A leucine with an acidic neighbour sits on a helix of the target, the polymerase beta nucleotidyltransferase domain-containing protein from Endozoicomonas montiporae. It gives a binder a mixed surface to work with, oily and charged side by side.

The target sequence is: MSETICEQEKTDAIYLYGSRSKGTERADSDWDIAVLFSDYMEDLLERTARPQLLESKLESLLPDHDISIVDLREVPVPLQWNIIQGIKLYDRGIPVVRRMENAIISAWEKDYER

The starting design is an 86-residue minibinder: QKSKFSKKEKKKIIKEAKKMFIAIIEIYQIFKKIGIVSKEEIEFFFDDAVDLLEELFEEVGIDPDDMEEDRNFLKLFLILRRRRRR

Co-folded model of the target and the binder:
């Protein structure tokens, strides 16, 4: 799965979250995947659609999987916090990944702690 | 009062509507790559699709709560609605 995503999109990190990351999944549970894309699409329409386009491609290539893709940058902070505590399926190993995760932690602590 | 469509039928309609938007975006990306269409022309294409889907969803009884499982599509749909509103 992570190899397939990296072939389709420029990707800095991939996370598994939700029931499959916690071991509470059913056989028919979705694969909840978050992607940190390497680039930022300035066009709001294209940026919003990007996870759906990737999701459609993956379902074509992996028809046995029910896959849900989100863009890590574009989801609310509570979900971002939950995602980065999941399982990291892929890490490109560049500073951007750590900076993004630290920014999420800081935003969570500022708005939801205390 | 209640829609004549089951939850399963509503989910299928939402899934097919999502496929339609994906196809339109893919066509947009092709045309943009070869320089055929402007940003305004692309927005015009989406206006008609959003109008059609809003009418269909209202007739079928689909609301934002029915779309909650697909946050990406709900977000895209709401963005396109917002662009059209006066």
């Amino acid at each position: 799965m992570s190899e397939t995503i990296c072939e389709q999109e420029k990707t800095d990190a991939i996370y598994l979250y939700g029931s499959r990351s916690k071991g509470t999944e059913r056989a028919d549970s979705d694969w909840d995947i978050a992607v940190l894309f390497s680039d930022y699409m300035e066009d709001l329409l294209e940026r919003t659609a990007r996870p759906q386009l990737l999701e459609s491609k993956l379902e074509s290539l992996l028809p046995d999987h029910d896959i849900s893709i989100v863009d890590l940058r574009e989801v609310p902070v509570p979900l971002q916090w939950n995602i980065i505590q999941g399982i990291k399926l892929y890490d490109r190993g560049i500073p951007v990944v750590r900076r993004m995760e630290n920014a999420i932690i800081s935003a969570w602590e500022k708005d939801y702690e205390r | 009062q209640k829609s004549k469509f089951s939850k399963k039928e509503k989910k299928k309609i939402i899934k097919e509507a999502k496929k339609m938007f994906i196809a339109i975006i893919e066509i947009y990306q092709i045309f943009k790559k070869i320089g055929i269409v402007s940003k305004e022309e692309i927005e015009f294409f989406f206006d008609d699709a959003v109008d059609l889907l809003e009418e269909l969803f209202e007739e079928v009884g689909i609301d934002p709560d029915d779309m909650e499982e697909d946050r990406n599509f709900l977000k895209l749909f709401l963005i396109l609605r917002r662009r059209r509103r006066r």

All structures and binding effects described here come from computation, not from measurement. Each new design is built on the best so far, called the working design, and compared with it. Mutations always belong to the binder. The first working design is the starting sequence, which has no reliably predicted position on the target.

Variant Y28W+D70A shows a predicted loss in affinity. The mutations enlarge an aromatic side chain in helix 1 and remove a negative charge from a loop. Neither this design nor its parent can be placed with confidence, so contacts cannot explain the loss. The starting sequence stays.

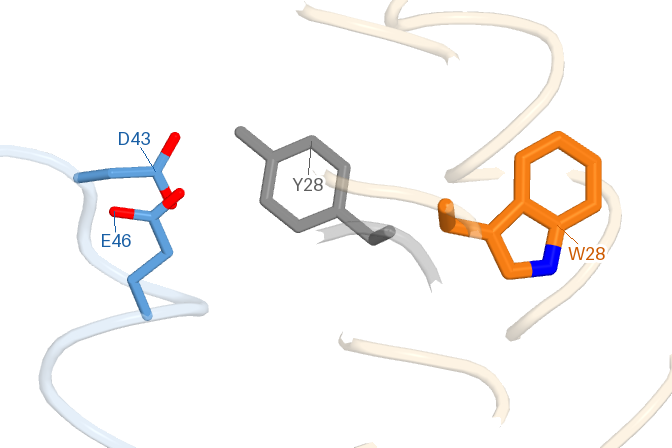
Y28W near target D43 and E46, with the old side chain in gray, the new one in orange and target residues in blue. Here and below, any dashes link polar atoms that lie close in one sampled model; a bond that most other predictions lack is treated as absent in the text.

Introducing K32Q+I42V lowers the binder's predicted affinity. Glutamine removes a positive charge from helix 1, and valine trims a carbon from a hydrophobic side chain in helix 2. The binding mode remains uncertain, leaving the cause open, and both mutations are dropped.

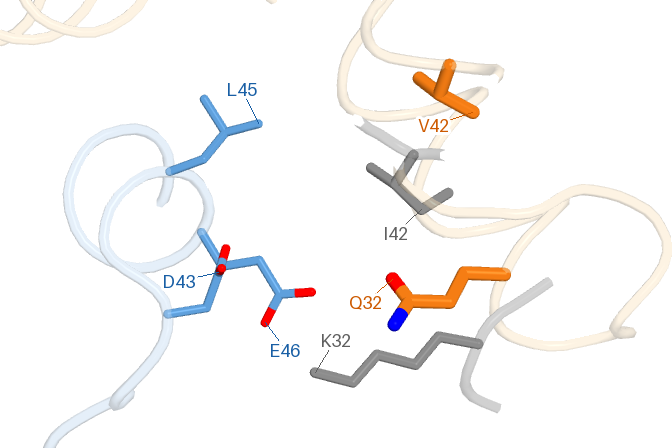
K32Q and I42V, shown with target D43, L45 and E46.

The E26A+K32F+L76P substitutions reduce computed affinity. Helix 1 trades two charged residues for nonpolar ones, while helix 4 receives a proline. Proline cannot donate the backbone hydrogen bond that a helix relies on, which may contribute, but there is still no dependable interface to inspect.

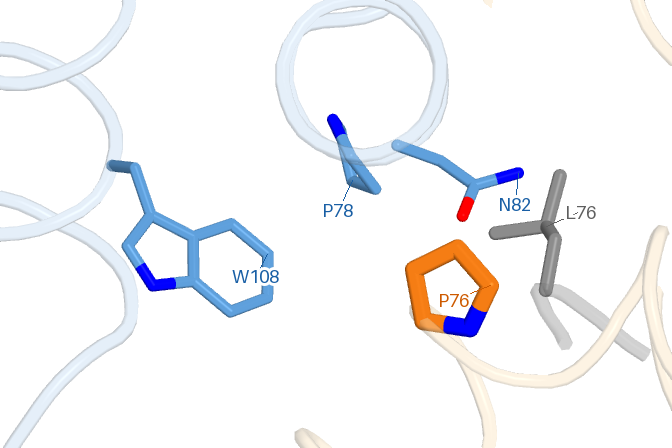
L76P with target P78, N82 and W108, the old binder laid onto the new pose.

Variant F46L+N72E+I79V brings a predicted gain in affinity. The binder now has a well-defined place on the target. In helix 4, E72 rests against target V70, and V79 nestles among target L44, L45 and T48. L46, in helix 2, only grazes target L45.

Valine plausibly suits a patch made of leucines and a threonine, while glutamate reaches farther than asparagine and has a carbon stem that can lie against a nonpolar neighbour. The mutations arrive together, so none can take sole credit. All three enter the working design.

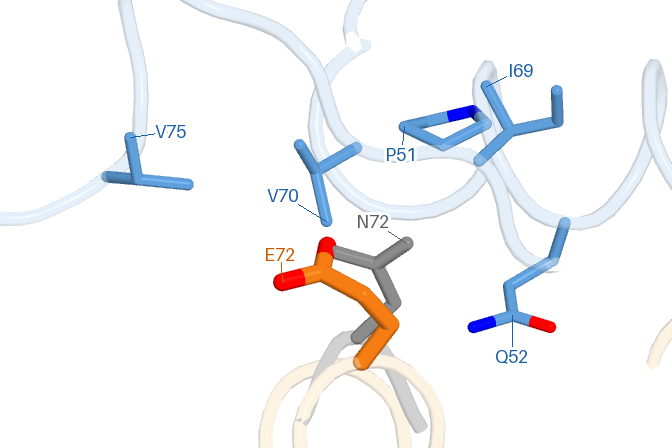
N72E among target P51, Q52, I69, V70 and V75.

Introducing Q29R+E72H sharply lowers predicted affinity. In the working design, Q29 brushes target E46 and L53, and E72 lies against target V70. Arginine might look like a natural partner for that E46, yet the new design has no clear placement. A nearby opposite charge does not guarantee a useful pairing, although the histidine could equally be responsible.

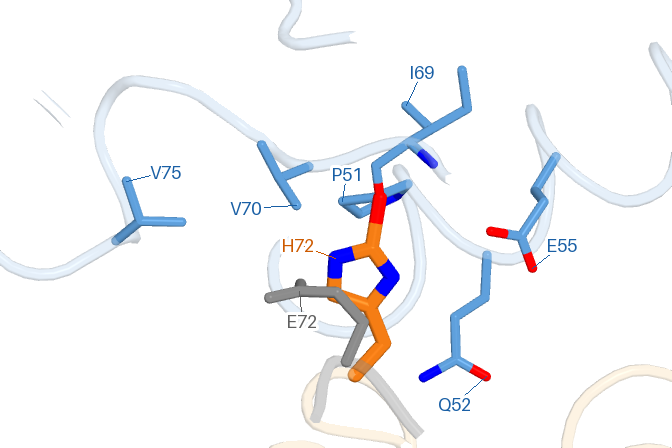
E72H, shown with target Q52, E55, V70 and their neighbours.

The Y28F+F73I+L76I substitutions greatly reduce modelled affinity. Beforehand, Y28 hydrogen-bonds to target D43 and leans on target E46, F73 skims target Q52, and L76 covers target T48 and A49. Afterwards, the pose is uncertain. Phenylalanine lacks the tyrosine hydroxyl, and isoleucine branches closer to the backbone than leucine, so even these conservative changes could disturb the fit.

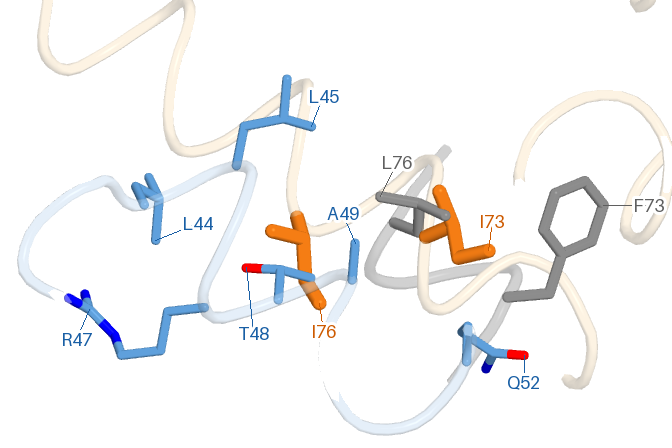
L76I and F73I near target T48, A49 and Q52, the variant laid onto the earlier design's pose.

Variant Y28N+Q29Y+R83F gives a computed loss in affinity. It replaces the tyrosine bonded to target D43, the glutamine beside it, and the arginine that lies against target L45. No trustworthy pose emerges, so the contributions cannot be told apart, and the working design is unchanged.

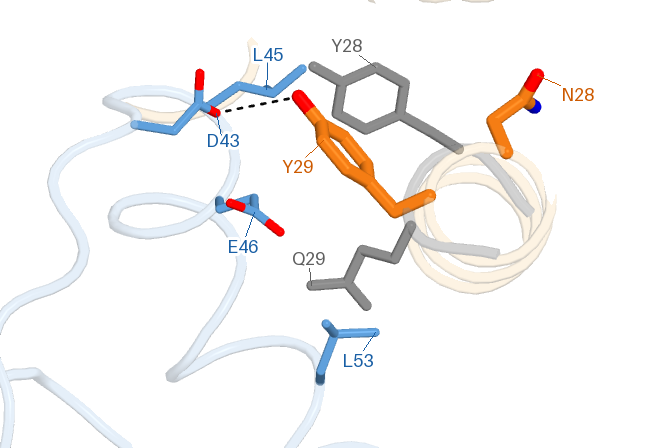
Q29Y and Y28N with target D43, L45, E46 and L53.

Introducing Q29F+I30F raises predicted affinity by a large margin. Where Q29 made only glancing contact, F29 presses against target L45, E46 and L53. A nonpolar ring is a reasonable match for the leucines and the carbon stem of the glutamate. F30 has no persistent contact with the target, though an indirect contribution cannot be excluded.

The gain comes even as binder I25 loses its packing against target L45 and A49, and binder Y28 loses its hydrogen bond to target D43. An interface can thus improve while giving up individual contacts. Both mutations join the working design.

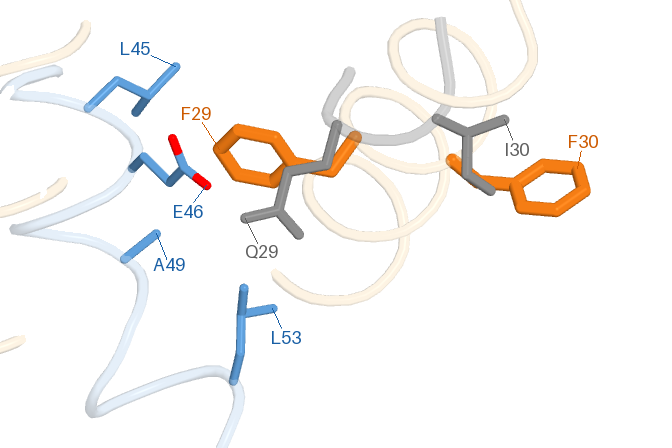
Q29F and I30F with target L45, E46, A49 and L53.

Variant F29Y+E72A shows a large predicted loss in affinity. Tyrosine adds a hydroxyl to the ring that meets target L45, E46 and L53. Alanine shortens E72, which touches target V70 and hydrogen-bonds through its backbone to target Q52. The pose becomes unreliable, perhaps because the hydroxyl is costly to bury, or because alanine leaves too little side chain for packing.

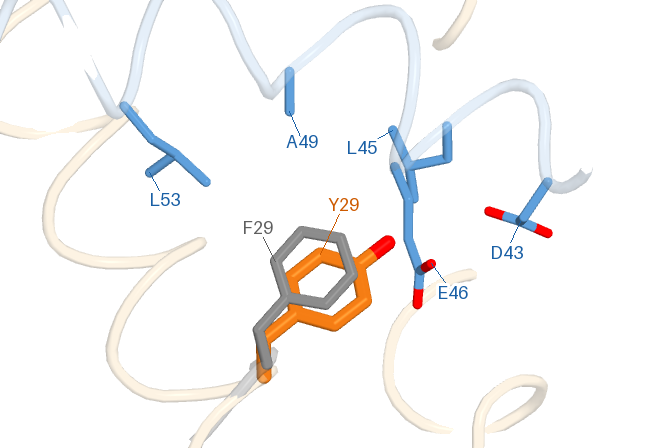
F29Y beside target D43, L45, E46, A49 and L53.

Introducing Y28F+F29V+V79L strongly lowers computed affinity. All three original residues contact target L45, with V79 also meeting target L44 and T48. Shrinking position 29 while enlarging position 79 may spoil the shape that fits around this leucine. With no secure placement for the new design, that remains an inference.

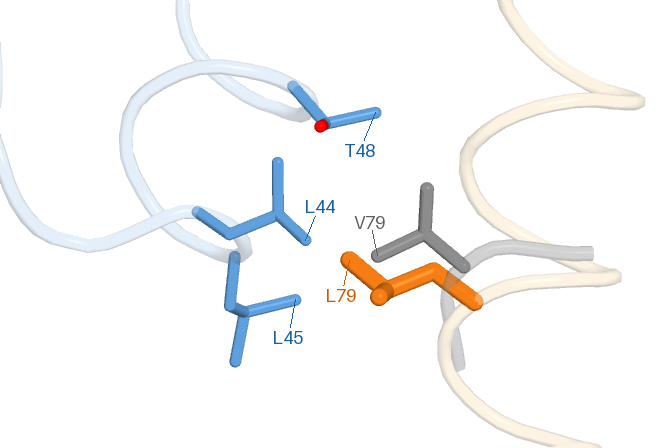
V79L next to target L44, L45 and T48.

The K18T+I22L substitutions markedly reduce predicted affinity. In the working design, K18 hydrogen-bonds to target Q52 and forms a salt bridge with target E55, while I22 rests on the same glutamine. Threonine has neither the reach nor the charge of lysine, and leucine changes the branching at position 22. Either could explain why the binder no longer settles into a definite pose.

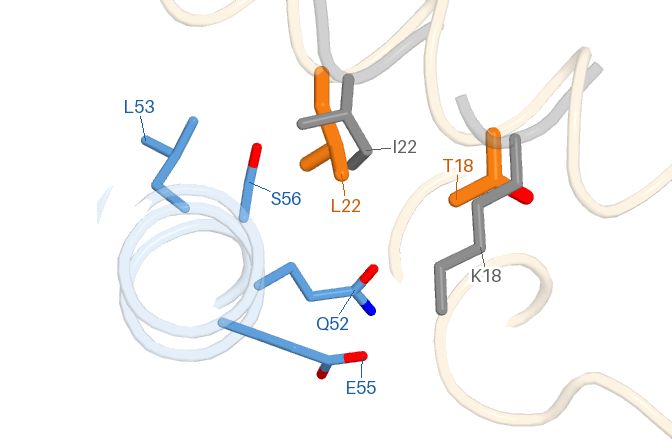
I22L and K18T with target Q52, L53, E55 and S56.

Variant K18S+L76M suffers a large loss in modelled affinity. Serine cannot reproduce the salt bridge from K18 to target E55, and methionine puts a longer, more flexible chain where L76 meets target T48 and A49. The new contacts cannot be read reliably. Removing K18 has again accompanied a steep decline, though each time alongside another interface mutation.

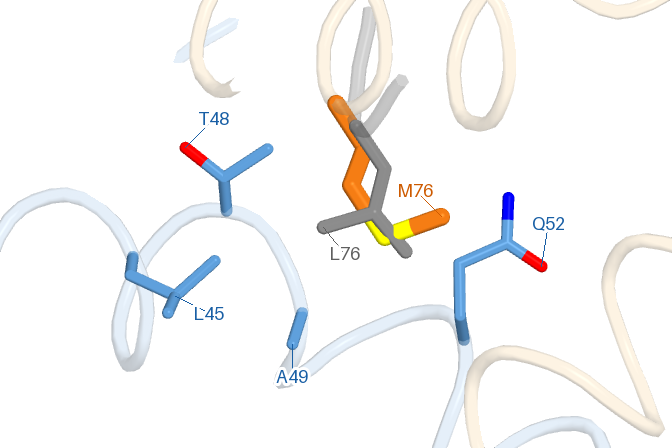
L76M near target L45, T48, A49 and Q52.

Introducing E72K+K75R greatly lowers expected affinity. The first mutation reverses the charge beside target V70. The second replaces a lysine that lies along target T48 and hydrogen-bonds to the backbone of target E74. Arginine keeps the positive charge, but its broad, flat tip may not suit that geometry. The resulting pose is too uncertain to show which change matters.

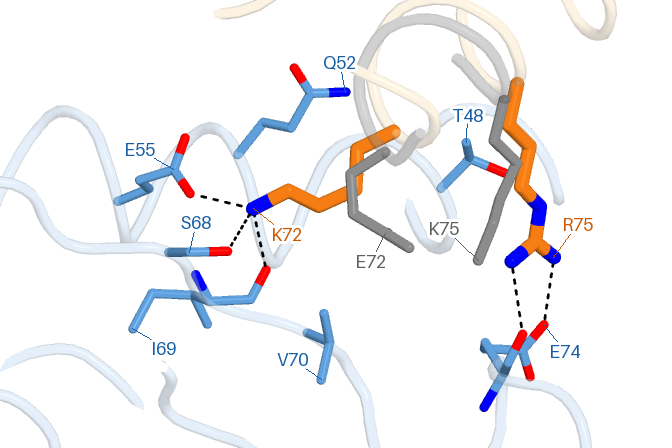
E72K and K75R with target T48, Q52, V70, E74 and nearby residues.

The F29H+L80Y substitutions cause a steep reduction in predicted affinity. Both F29 and L80 present nonpolar surface to target L45. Histidine is smaller and more polar than phenylalanine, while tyrosine is bulkier than leucine and carries a hydroxyl. The binder loses its defined placement, possibly because the surroundings of that leucine become too polar or too crowded.

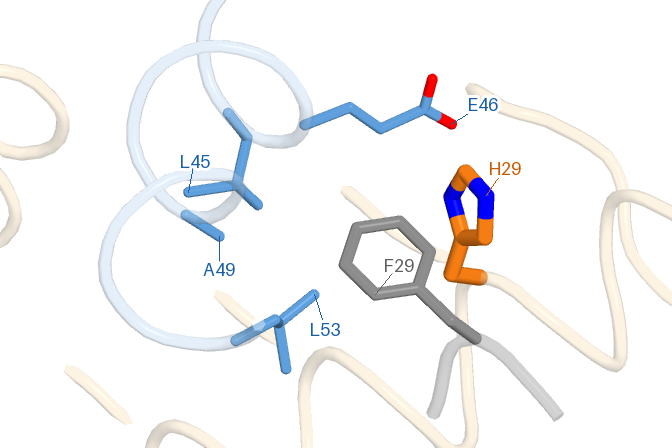
F29H beside target L45, E46, A49 and L53.

Variant L46Y+L76N gives a large computed loss in affinity. A bulky ring replaces L46, which only just reaches target L45, and a polar amide replaces the leucine over target T48 and A49. The methyl groups there would offer asparagine little in return for shedding water. No firm pose supports this reading, however, and the tyrosine may share the blame.

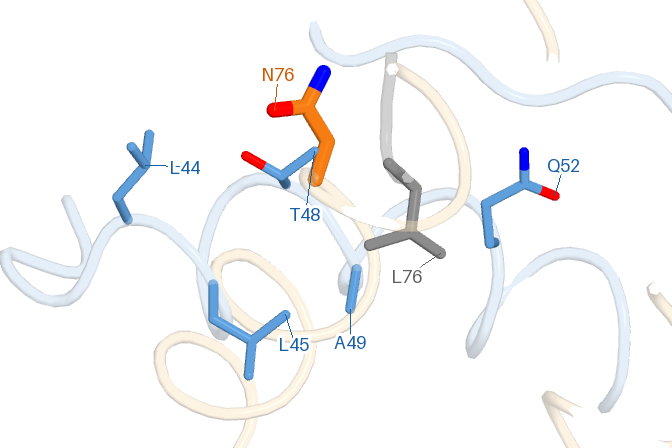
L76N near target L45, T48 and A49, the variant laid onto the earlier design's pose.

Introducing E26D+L80A raises predicted affinity. D26 keeps the contact that E26 made with target L53, using a shorter side chain of the same charge. A80 scarcely reaches target L45, against which L80 had packed, and binder F29 loses its contact with target L53.

The contacts do not explain this gain. Smaller side chains might let the helices sit more comfortably, but that is conjecture. Both mutations are carried into the working design.

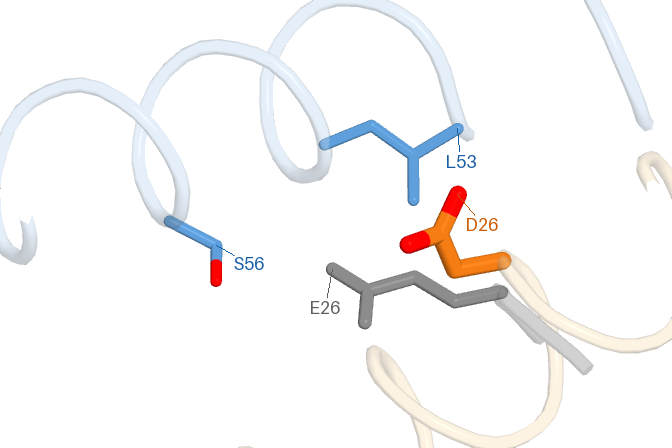
E26D next to target L53 and S56.

The F5L+F29L+F44E substitutions reduce modelled affinity. F29 spans target L45 and E46, whereas L29 retains only the glutamate, and binder I25 also loses contact with target L53. Thinner coverage of the target's leucines is a plausible cause. Positions 5 and 44 make no lasting target contact before or after, but removing their rings could affect the binder's own fold. The mutations are discarded.

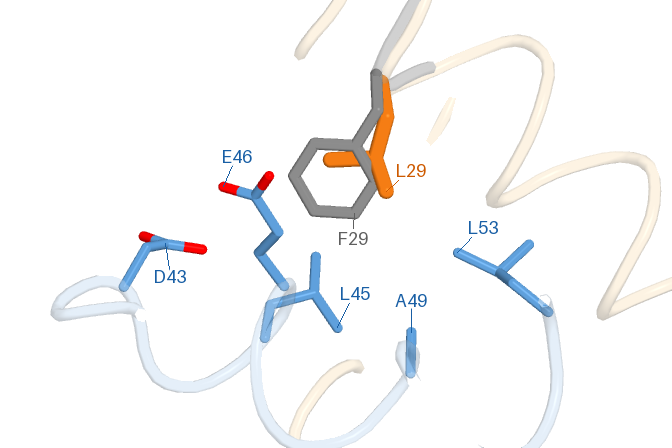
F29L with target D43, L45, E46, A49 and L53.

Variant D26M+L76H shows a large predicted loss in affinity. Methionine replaces the short acid beside target L53, and histidine puts a polar ring where leucine fits against target T48 and A49. The placement becomes doubtful. This agrees with a preference for leucine at position 76, although the methionine's part cannot be separated out.

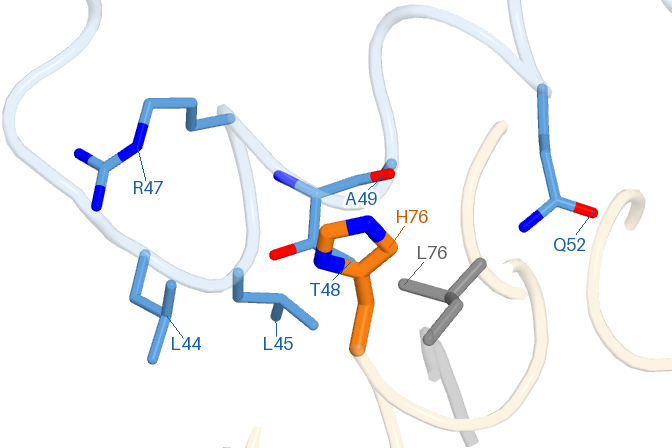
L76H near target T48, A49 and Q52, the variant laid onto the earlier design's pose.

Introducing I22V+E43D+R83M lowers computed affinity. V22 still meets target Q52 and L53, M83 still meets target L45, and position 43 remains without a stable target contact. Elsewhere, binder L76 gains packing against target Q52, while the backbone of binder E72 loses its hydrogen bond to that residue. This suggests an unfavorable shift around the glutamine, and the working design is kept.

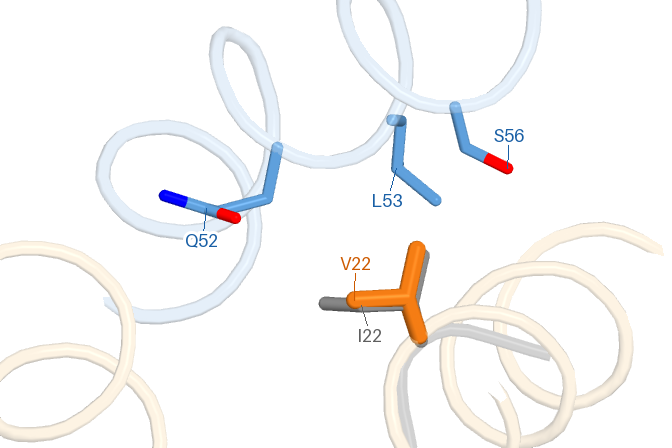
I22V beside target Q52, L53 and S56.

The best design overall therefore carries E26D+Q29F+I30F+F46L+N72E+I79V+L80A. Its predicted affinity is far better than that of the starting sequence, and its interface is modelled with confidence.

Its sequence is: QKSKFSKKEKKKIIKEAKKMFIAIIDIYFFFKKIGIVSKEEIEFFLDDAVDLLEELFEEVGIDPDDMEEDREFLKLFLVARRRRRR

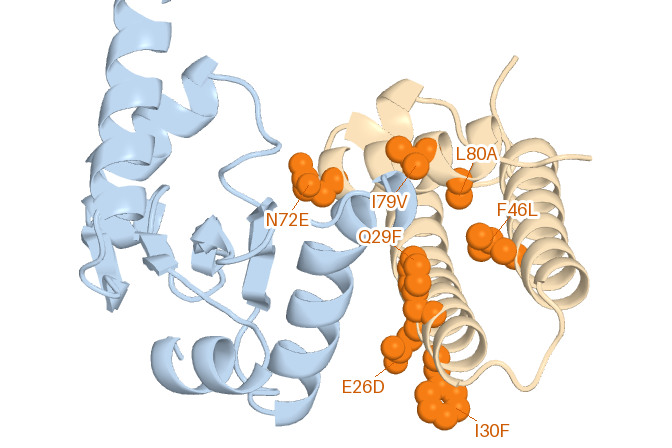
The whole final complex, with the target in pale blue, the binder in pale orange and side chains that differ from the start as orange spheres.

For this target, the predictions favor a binder that covers the helical patch around L45 with closely fitted, mostly nonpolar side chains. Binder helix 1 supplies the aromatic Y28 and F29 against that leucine, while I22, I25 and the short D26 meet target L53. Helix 4 supplies L76 over target T48 and A49, the compact V79 against target L44, L45 and T48, and the long R83 along target L45. Small alanine is accommodated at position 80.

The favored polar contacts come from a lysine at binder position 18, reaching target Q52 and E55, and another at 75, reaching the backbone of target E74. Glutamate at 72 lies against target V70 while its backbone bonds to target Q52.

The predictions argue against smaller or more polar replacements for F29, shortening K18, and exchanging I22, Y28, E72 or L76, even for the similar residues tried. Because every design changes several positions, these are patterns rather than isolated effects. Together they favor matching the shape of each side chain to its patch of the target over simply adding bulk or hydrophobicity.